The target is glutaredoxin from Actinomycetes.

Target sequence: MAEGVRGAVLVTLSDREDAEELAEQLLEQGYEPCLVHRDMLAGEDDAEDVDWVIEVHTGPHGGPAVFDEPHLAALAEDYGGFAAAE

Starting nanobody, numbered sequentially along the chain: QVQLQESGGGLVQPGGSLRLSCAASGFTIGSYLLRWYRQAPGEEREFVAFIGLSGGTTNYADSVKGRFTISRDNGKNTLYLQMNSLKPEDTAVYFCVARDGRGERSWGQGTQVTVSS

Folding the sequences together gives this model.
Amino acid sequence: MAEGVRGAVLVTLSDREDAEELAEQLLEQGYEPCLVHRDMLAGEDDAEDVDWVIEVHTGPHGGPAVFDEPHLAALAEDYGGFAAAE
Amino acid sequence: QVQLQESGGGLVQPGGSLRLSCAASGFTIGSYLLRWYRQAPGEEREFVAFIGLSGGTTNYADSVKGRFTISRDNGKNTLYLQMNSLKPEDTAVYFCVARDGRGERSWGQGTQVTVSS
Repeated sequence: MAEGVRGAVLVTLSDREDAEELAEQLLEQGYEPCLVHRDMLAGEDDAEDVDWVIEVHTGPHGGPAVFDEPHLAALAEDYGGFAAAE
Repeated sequence: QVQLQESGGGLVQPGGSLRLSCAASGFTIGSYLLRWYRQAPGEEREFVAFIGLSGGTTNYADSVKGRFTISRDNGKNTLYLQMNSLKPEDTAVYFCVARDGRGERSWGQGTQVTVSS
């Protein structure tokens, strides 16, 4: 197991369909994305946009996703969202 | 008024090509995520292609990969779909869709593409 290689990148988008599409694209690129809805903001009285978060822990070559942060950020930005290392 | 108008559809033989255009008025497409969808009679609307804000990210349905190319020309406020190696299965009404980062969608009226001998 890859011990001590935690270095996730969180990609945040405001639209569910965009997030699902980007997660599928990441799967095709060899990532293992995990889509999570930030329920407190999206499902309740939030006056802001709904937050959908794609958690990416590893890159296509098995290393931490944070090493791919520039690529993940560029994809997120092209979908109108953002990426942040965790 | 946000409006999208598709054009360029028509009748074409299998193996042929068409270029669809989607002209935007009432807004500037530069801040919008742009997609093409299609719908054949009796079927659900199907995703065809996506192009991101910068144009650097594109995505295609598997059924059209390698044959269709989405592009945007923000200076002409227009989205394009170049369709090559057309097949009868591509027969459908094609719609362009513009969506801002907040999830608001504007749909065009559609343009008919018919691929038939």

All structures and outcomes here come from comparing computed models, not from measurement.

Q: Binder Arg35 forms salt bridges with target Asp18 and Glu21, while binder Thr57 touches target Leu75 and hydrogen-bonds to Asp78. What do Arg35→Met and Thr57→Tyr do together?

A: Predicted affinity decreases sharply, and the starting nanobody remains the working design. The mutant cannot be placed reliably. Lost charge or added bulk could be responsible.

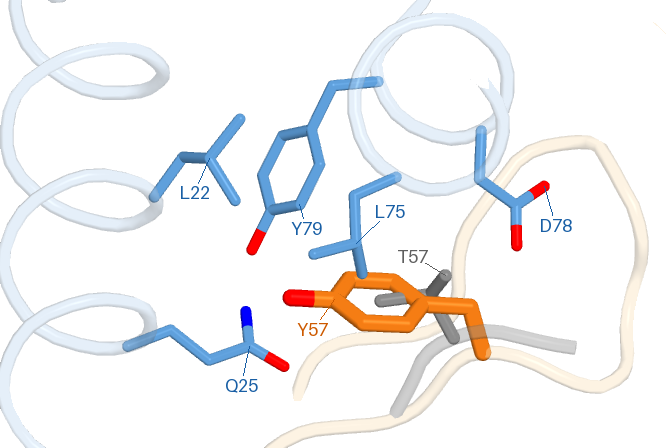
Thr57→Tyr overlaid on the earlier pose near target Leu75 and Asp78, with the old side chain gray, the new orange and target residues blue. The close-ups each come from a single predicted structure, whose polar contacts are dashed; the description keeps to bonds found in a majority of the models.

Q: Binder Phe50 rests against target Glu21 and Tyr79, and binder Asn59 hydrogen-bonds to Glu21 and touches target Gln25. What follows from Phe50→Asn with Asn59→Tyr?

A: The modelled interaction gets much weaker, with no dependable binding geometry. Losing aromatic packing may matter, but the substitutions are not separated.

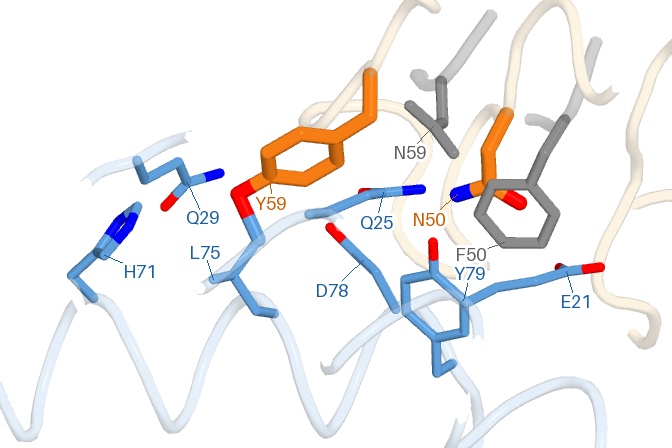
Phe50→Asn and Asn59→Tyr near target Glu21, Gln25 and Tyr79.

Q: Binder Ile29 makes no lasting contact, whereas binder Arg99 pairs with target Asp15 and Asp18. How does Ile29→Leu with Arg99→Lys fare?

A: Predicted affinity is essentially unchanged, and neither is kept. Lysine makes the same salt bridges, suggesting that either positive side chain serves.

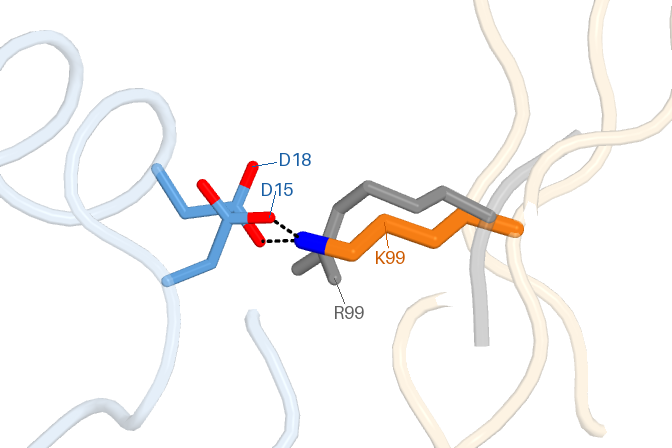
Arg99→Lys beside target Asp15 and Asp18.

Q: Binder Arg35 bridges target Asp18 and Glu21, and the backbone of binder Gly56 hydrogen-bonds to target Asp78. What about Arg35→Gly with Gly56→Ala?

A: This pair is expected to hurt greatly and is dropped. No trustworthy complex emerges, as with the earlier mutant lacking Arg35, which casts suspicion on the lost salt bridges.

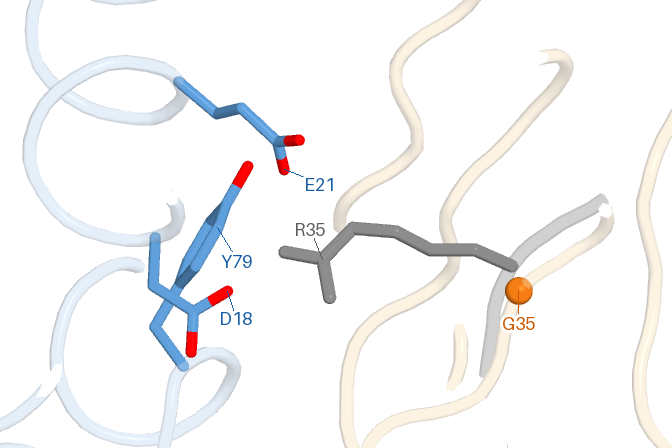
Arg35→Gly near target Asp18, Glu21 and Tyr79.

Q: Binder Leu33, in CDR1, lies against target Tyr79. What does Leu33→Ile do?

A: Predicted affinity is lower, so leucine stays. The new contacts are uncertain, but branching nearer the backbone probably fits the tyrosine less well.

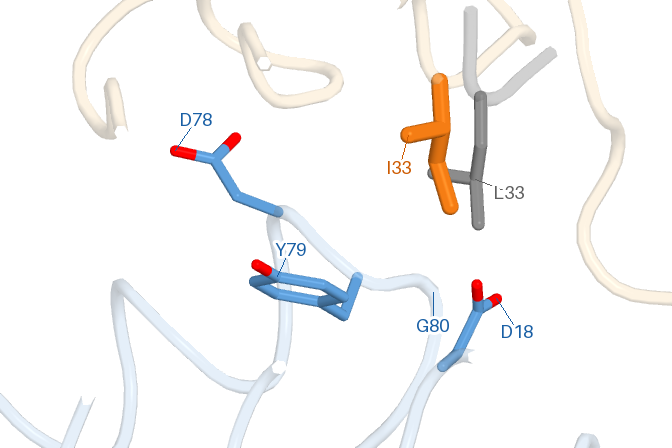
Leu33→Ile near target Asp78 and Tyr79.

Q: Binder Phe50 contacts target Glu21 and Tyr79, and binder Ser54 hydrogen-bonds to target Asp78 through backbone and hydroxyl. What comes of Phe50→Tyr with Ser54→Arg?

A: The pair is predicted to destabilize the complex severely and is discarded. With no reliable placement, the cause could be either a crowded ring or the loss of serine's hydroxyl.

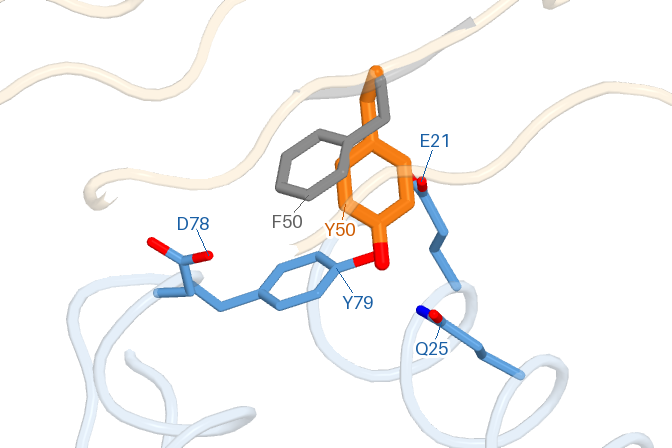
Phe50→Tyr overlaid on the earlier pose near target Glu21 and Tyr79.

Q: In the binder's CDR2, Gly52 grazes target Asp78 and Leu53 holds it through backbone hydrogen bonds. How does Gly52→Ser with Leu53→Tyr fare?

A: Predicted affinity is far lower, and the working design stands. The model finds no convincing arrangement. Perhaps extra bulk at either position distorts the loop.

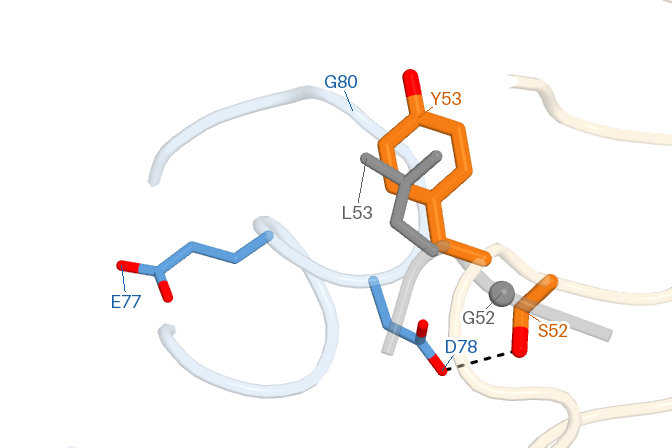
Gly52→Ser and Leu53→Tyr near target Glu77, Asp78 and Gly80.

Q: Binder Leu53 and Gly56 both make backbone hydrogen bonds to target Asp78. What about Leu53→Ile with Gly56→Ala?

A: Predicted affinity increases, and both enter the working design. The backbone bonds persist, and binder Arg105 gains a salt bridge with target Asp18. Both new residues restrict backbone motion and may steady the loop, though neither can be credited alone.

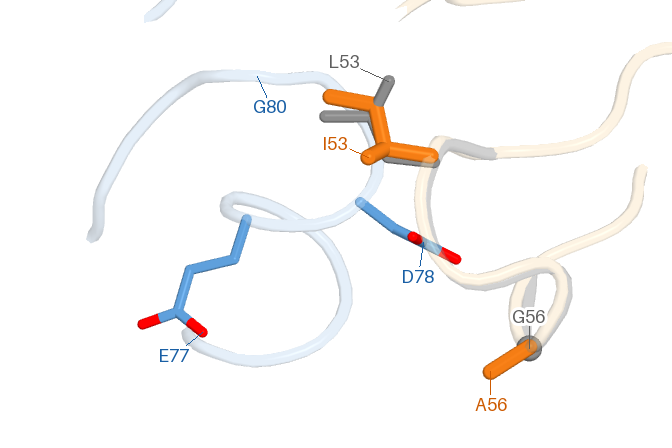
Leu53→Ile and Gly56→Ala near target Glu77, Asp78 and Gly80.

Q: Binder Arg35 pairs with target Asp18 and Glu21. What does Arg35→Gln do by itself?

A: The modelled interaction gets far weaker and its geometry becomes uncertain, so arginine stays. Glutamine is polar but neutral. Together with the methionine and glycine mutants, this suggests that these acids need a positive partner.

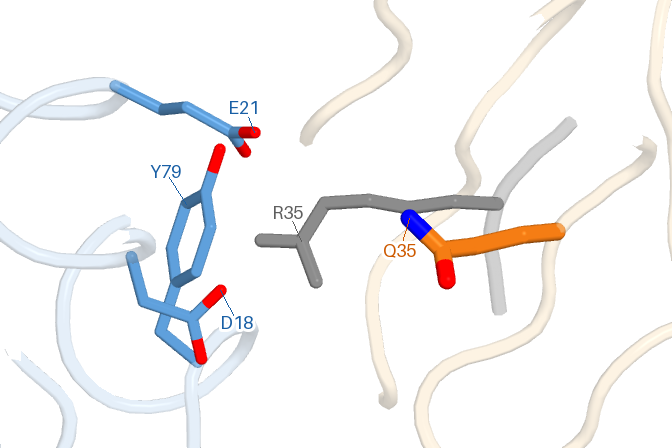
Arg35→Gln near target Asp18 and Glu21.

Q: Binder Phe50 touches target Glu21 and Tyr79, while binder Arg105 pairs with target Asp15, Glu17 and Asp18. What follows from Phe50→Met with Arg105→Tyr?

A: The combination is expected to hurt and is not kept. Met50 touches only Tyr79, and Tyr105 offers just a hydrogen bond to Asp15. Binder Asn59 loses its bond to Glu21, although binder Arg99 gains a salt bridge to Asp15. Reduced charge or packing could explain the result.

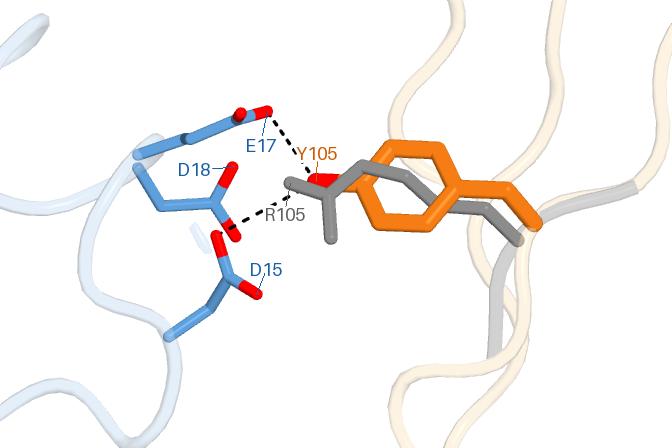
Arg105→Tyr near target Asp15, Glu17 and Asp18.

Q: Binder Leu33 meets target Tyr79, and binder Thr57 touches target Leu75 while hydrogen-bonding to Asp78. How does Leu33→Val with Thr57→Ile fare?

A: Predicted affinity decreases, and both are dropped. Val33 still reaches Tyr79, and Ile57 adds contact with it but lacks the hydroxyl bond to Asp78. Among other shifts, binder Lys65 loses its salt bridge to target Glu28. Extra packing may not repay the lost polar bonds.

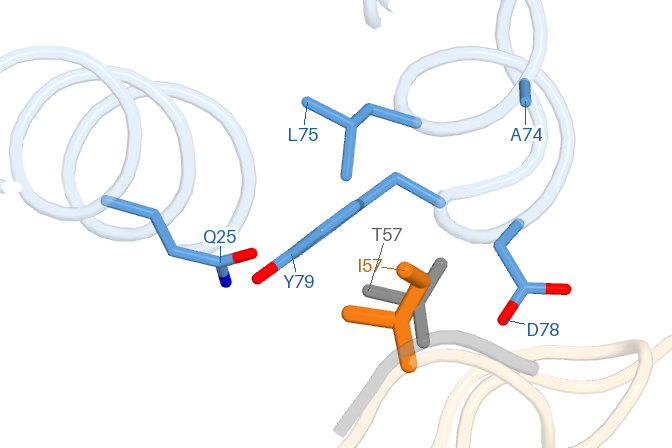
Thr57→Ile near target Leu75, Asp78 and Tyr79.

Q: Binder Ser54 hydrogen-bonds to target Asp78, and binder Gly103 has no consistent contact. What do Ser54→Val and Gly103→Asn do?

A: They are predicted to destabilize the complex and are set aside. Val54 keeps only the backbone bond, while Asn103 skims target Ser14, Asp15 and Glu48. The missing hydroxyl may matter, as may contacts lost by binder Phe50 and Arg105.

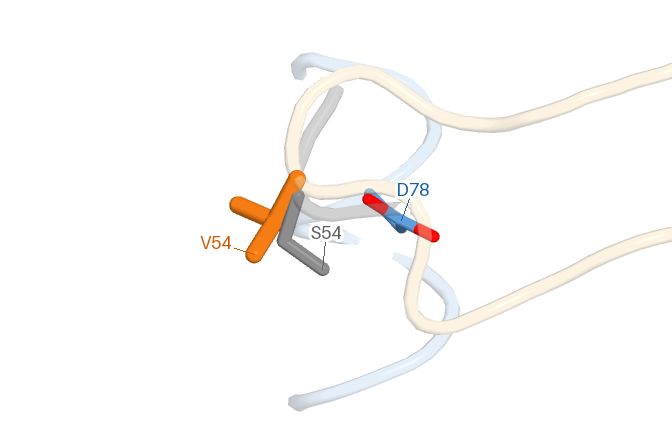
Ser54→Val beside target Asp78.

Q: Binder Arg99 now touches target Asp15 and pairs with Asp18, and binder Gly101 brushes target Ser14. What about Arg99→Lys with Gly101→Ser?

A: The modelled interaction stays about level, so neither is adopted. Lys99 pairs with both aspartates, and Ser101 still only brushes Ser14. Binder Arg105 loses its bridges to those aspartates, perhaps offsetting any gain.

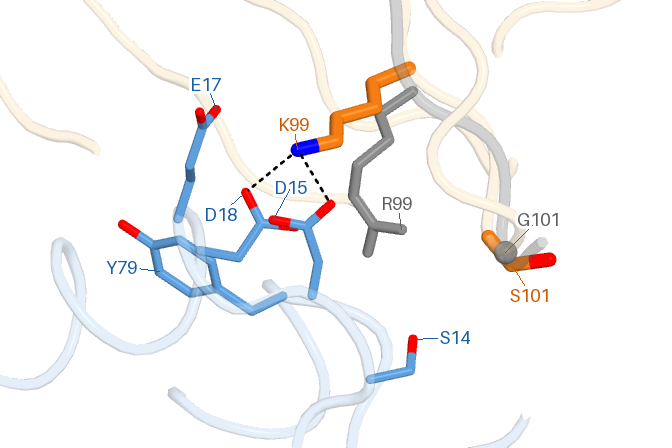
Arg99→Lys and Gly101→Ser near target Ser14, Asp15 and Asp18.

Q: Binder Asn59 contacts target Glu21 and Gln25, and binder Arg99 contacts target Asp15 and Asp18. What comes of Asn59→Tyr with Arg99→Lys?

A: Predicted affinity is higher, and both join the working design. Tyr59 lies along target Glu21, Gln25 and Glu28, hydrogen-bonding to the last. Lys99 pairs with both aspartates as binder Arg105 releases them. The ring plausibly covers this helix better, since earlier Lys99 mutants are neutral, but Tyr59 is not tested alone. Its earlier poor showing may reflect the accompanying Phe50→Asn.

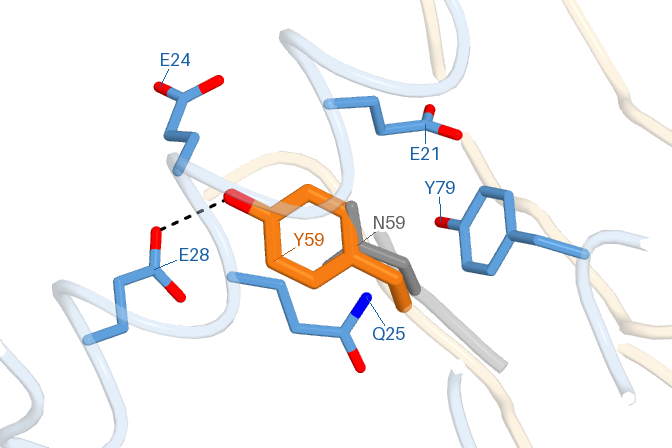
Asn59→Tyr near target Glu21, Gln25 and Glu28.

Q: Binder Gly103, in CDR3, has no persistent target contact. What does Gly103→Asn do alone?

A: It is expected to help and is carried forward. Asn103 only grazes target Asp15, so contacts do not explain the gain. The result points to Ser54→Val as the likelier liability in their earlier pairing.

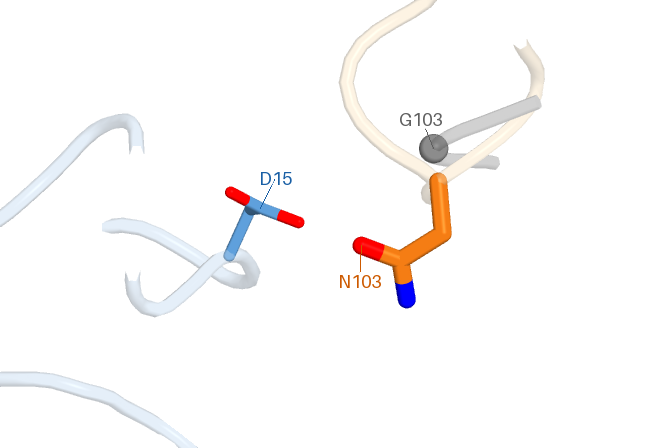
Gly103→Asn near target Asp15.

Q: Binder Gly55 lightly touches target Asp78. How does Gly55→Arg fare?

A: Predicted affinity decreases steeply, so glycine stays. Arg55 makes a backbone hydrogen bond to Asp78, which leaves the loss unexplained. The turn may need a backbone shape that glycine adopts more easily.

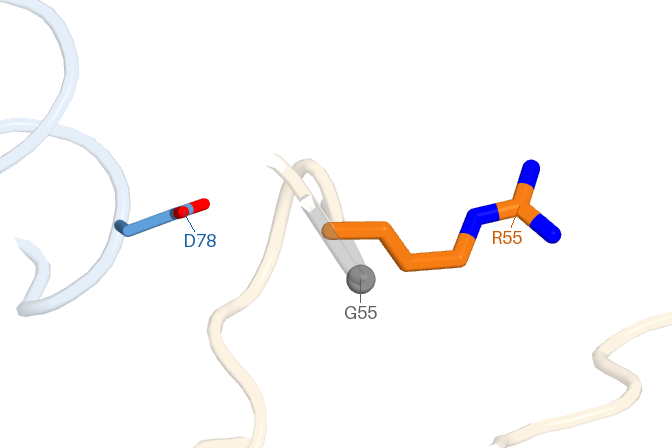
Gly55→Arg beside target Asp78.

The best design carries Leu53→Ile, Gly56→Ala, Asn59→Tyr, Arg99→Lys and Gly103→Asn. Its interface is modelled with confidence, and its predicted affinity is much higher than the starting nanobody's.

Final sequence: QVQLQESGGGLVQPGGSLRLSCAASGFTIGSYLLRWYRQAPGEEREFVAFIGISGATTYYADSVKGRFTISRDNGKNTLYLQMNSLKPEDTAVYFCVAKDGRNERSWGQGTQVTVSS

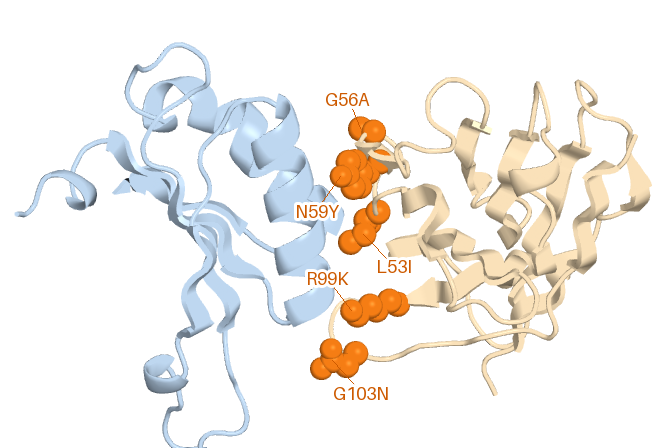
The final complex, with the target pale blue, the binder pale orange and substituted side chains as orange spheres.

The predictions favor a binder that meets this acidic surface with positive charge: Arg35 for target Asp18 and Glu21, and lysine or arginine at 99 for target Asp15 and Asp18. Binder Arg105 and Lys65 add bridges to target Glu17 and Glu28, respectively.

They also favor a CDR2 that surrounds target Asp78 with backbone hydrogen bonds and the hydroxyls of Ser54 and Thr57, alongside Ile53, Gly55 and Ala56. Binder Leu33 and Phe50 supply nonpolar packing against target Tyr79, binder Tyr59 covers the helix around target Gln25, and asparagine is preferred at 103 for unclear reasons. The changes to avoid are neutralizing position 35, putting isoleucine at 33 and putting arginine at 55. Paired substitutions also argue, less firmly, against replacing Phe50 or removing the CDR2 hydroxyls.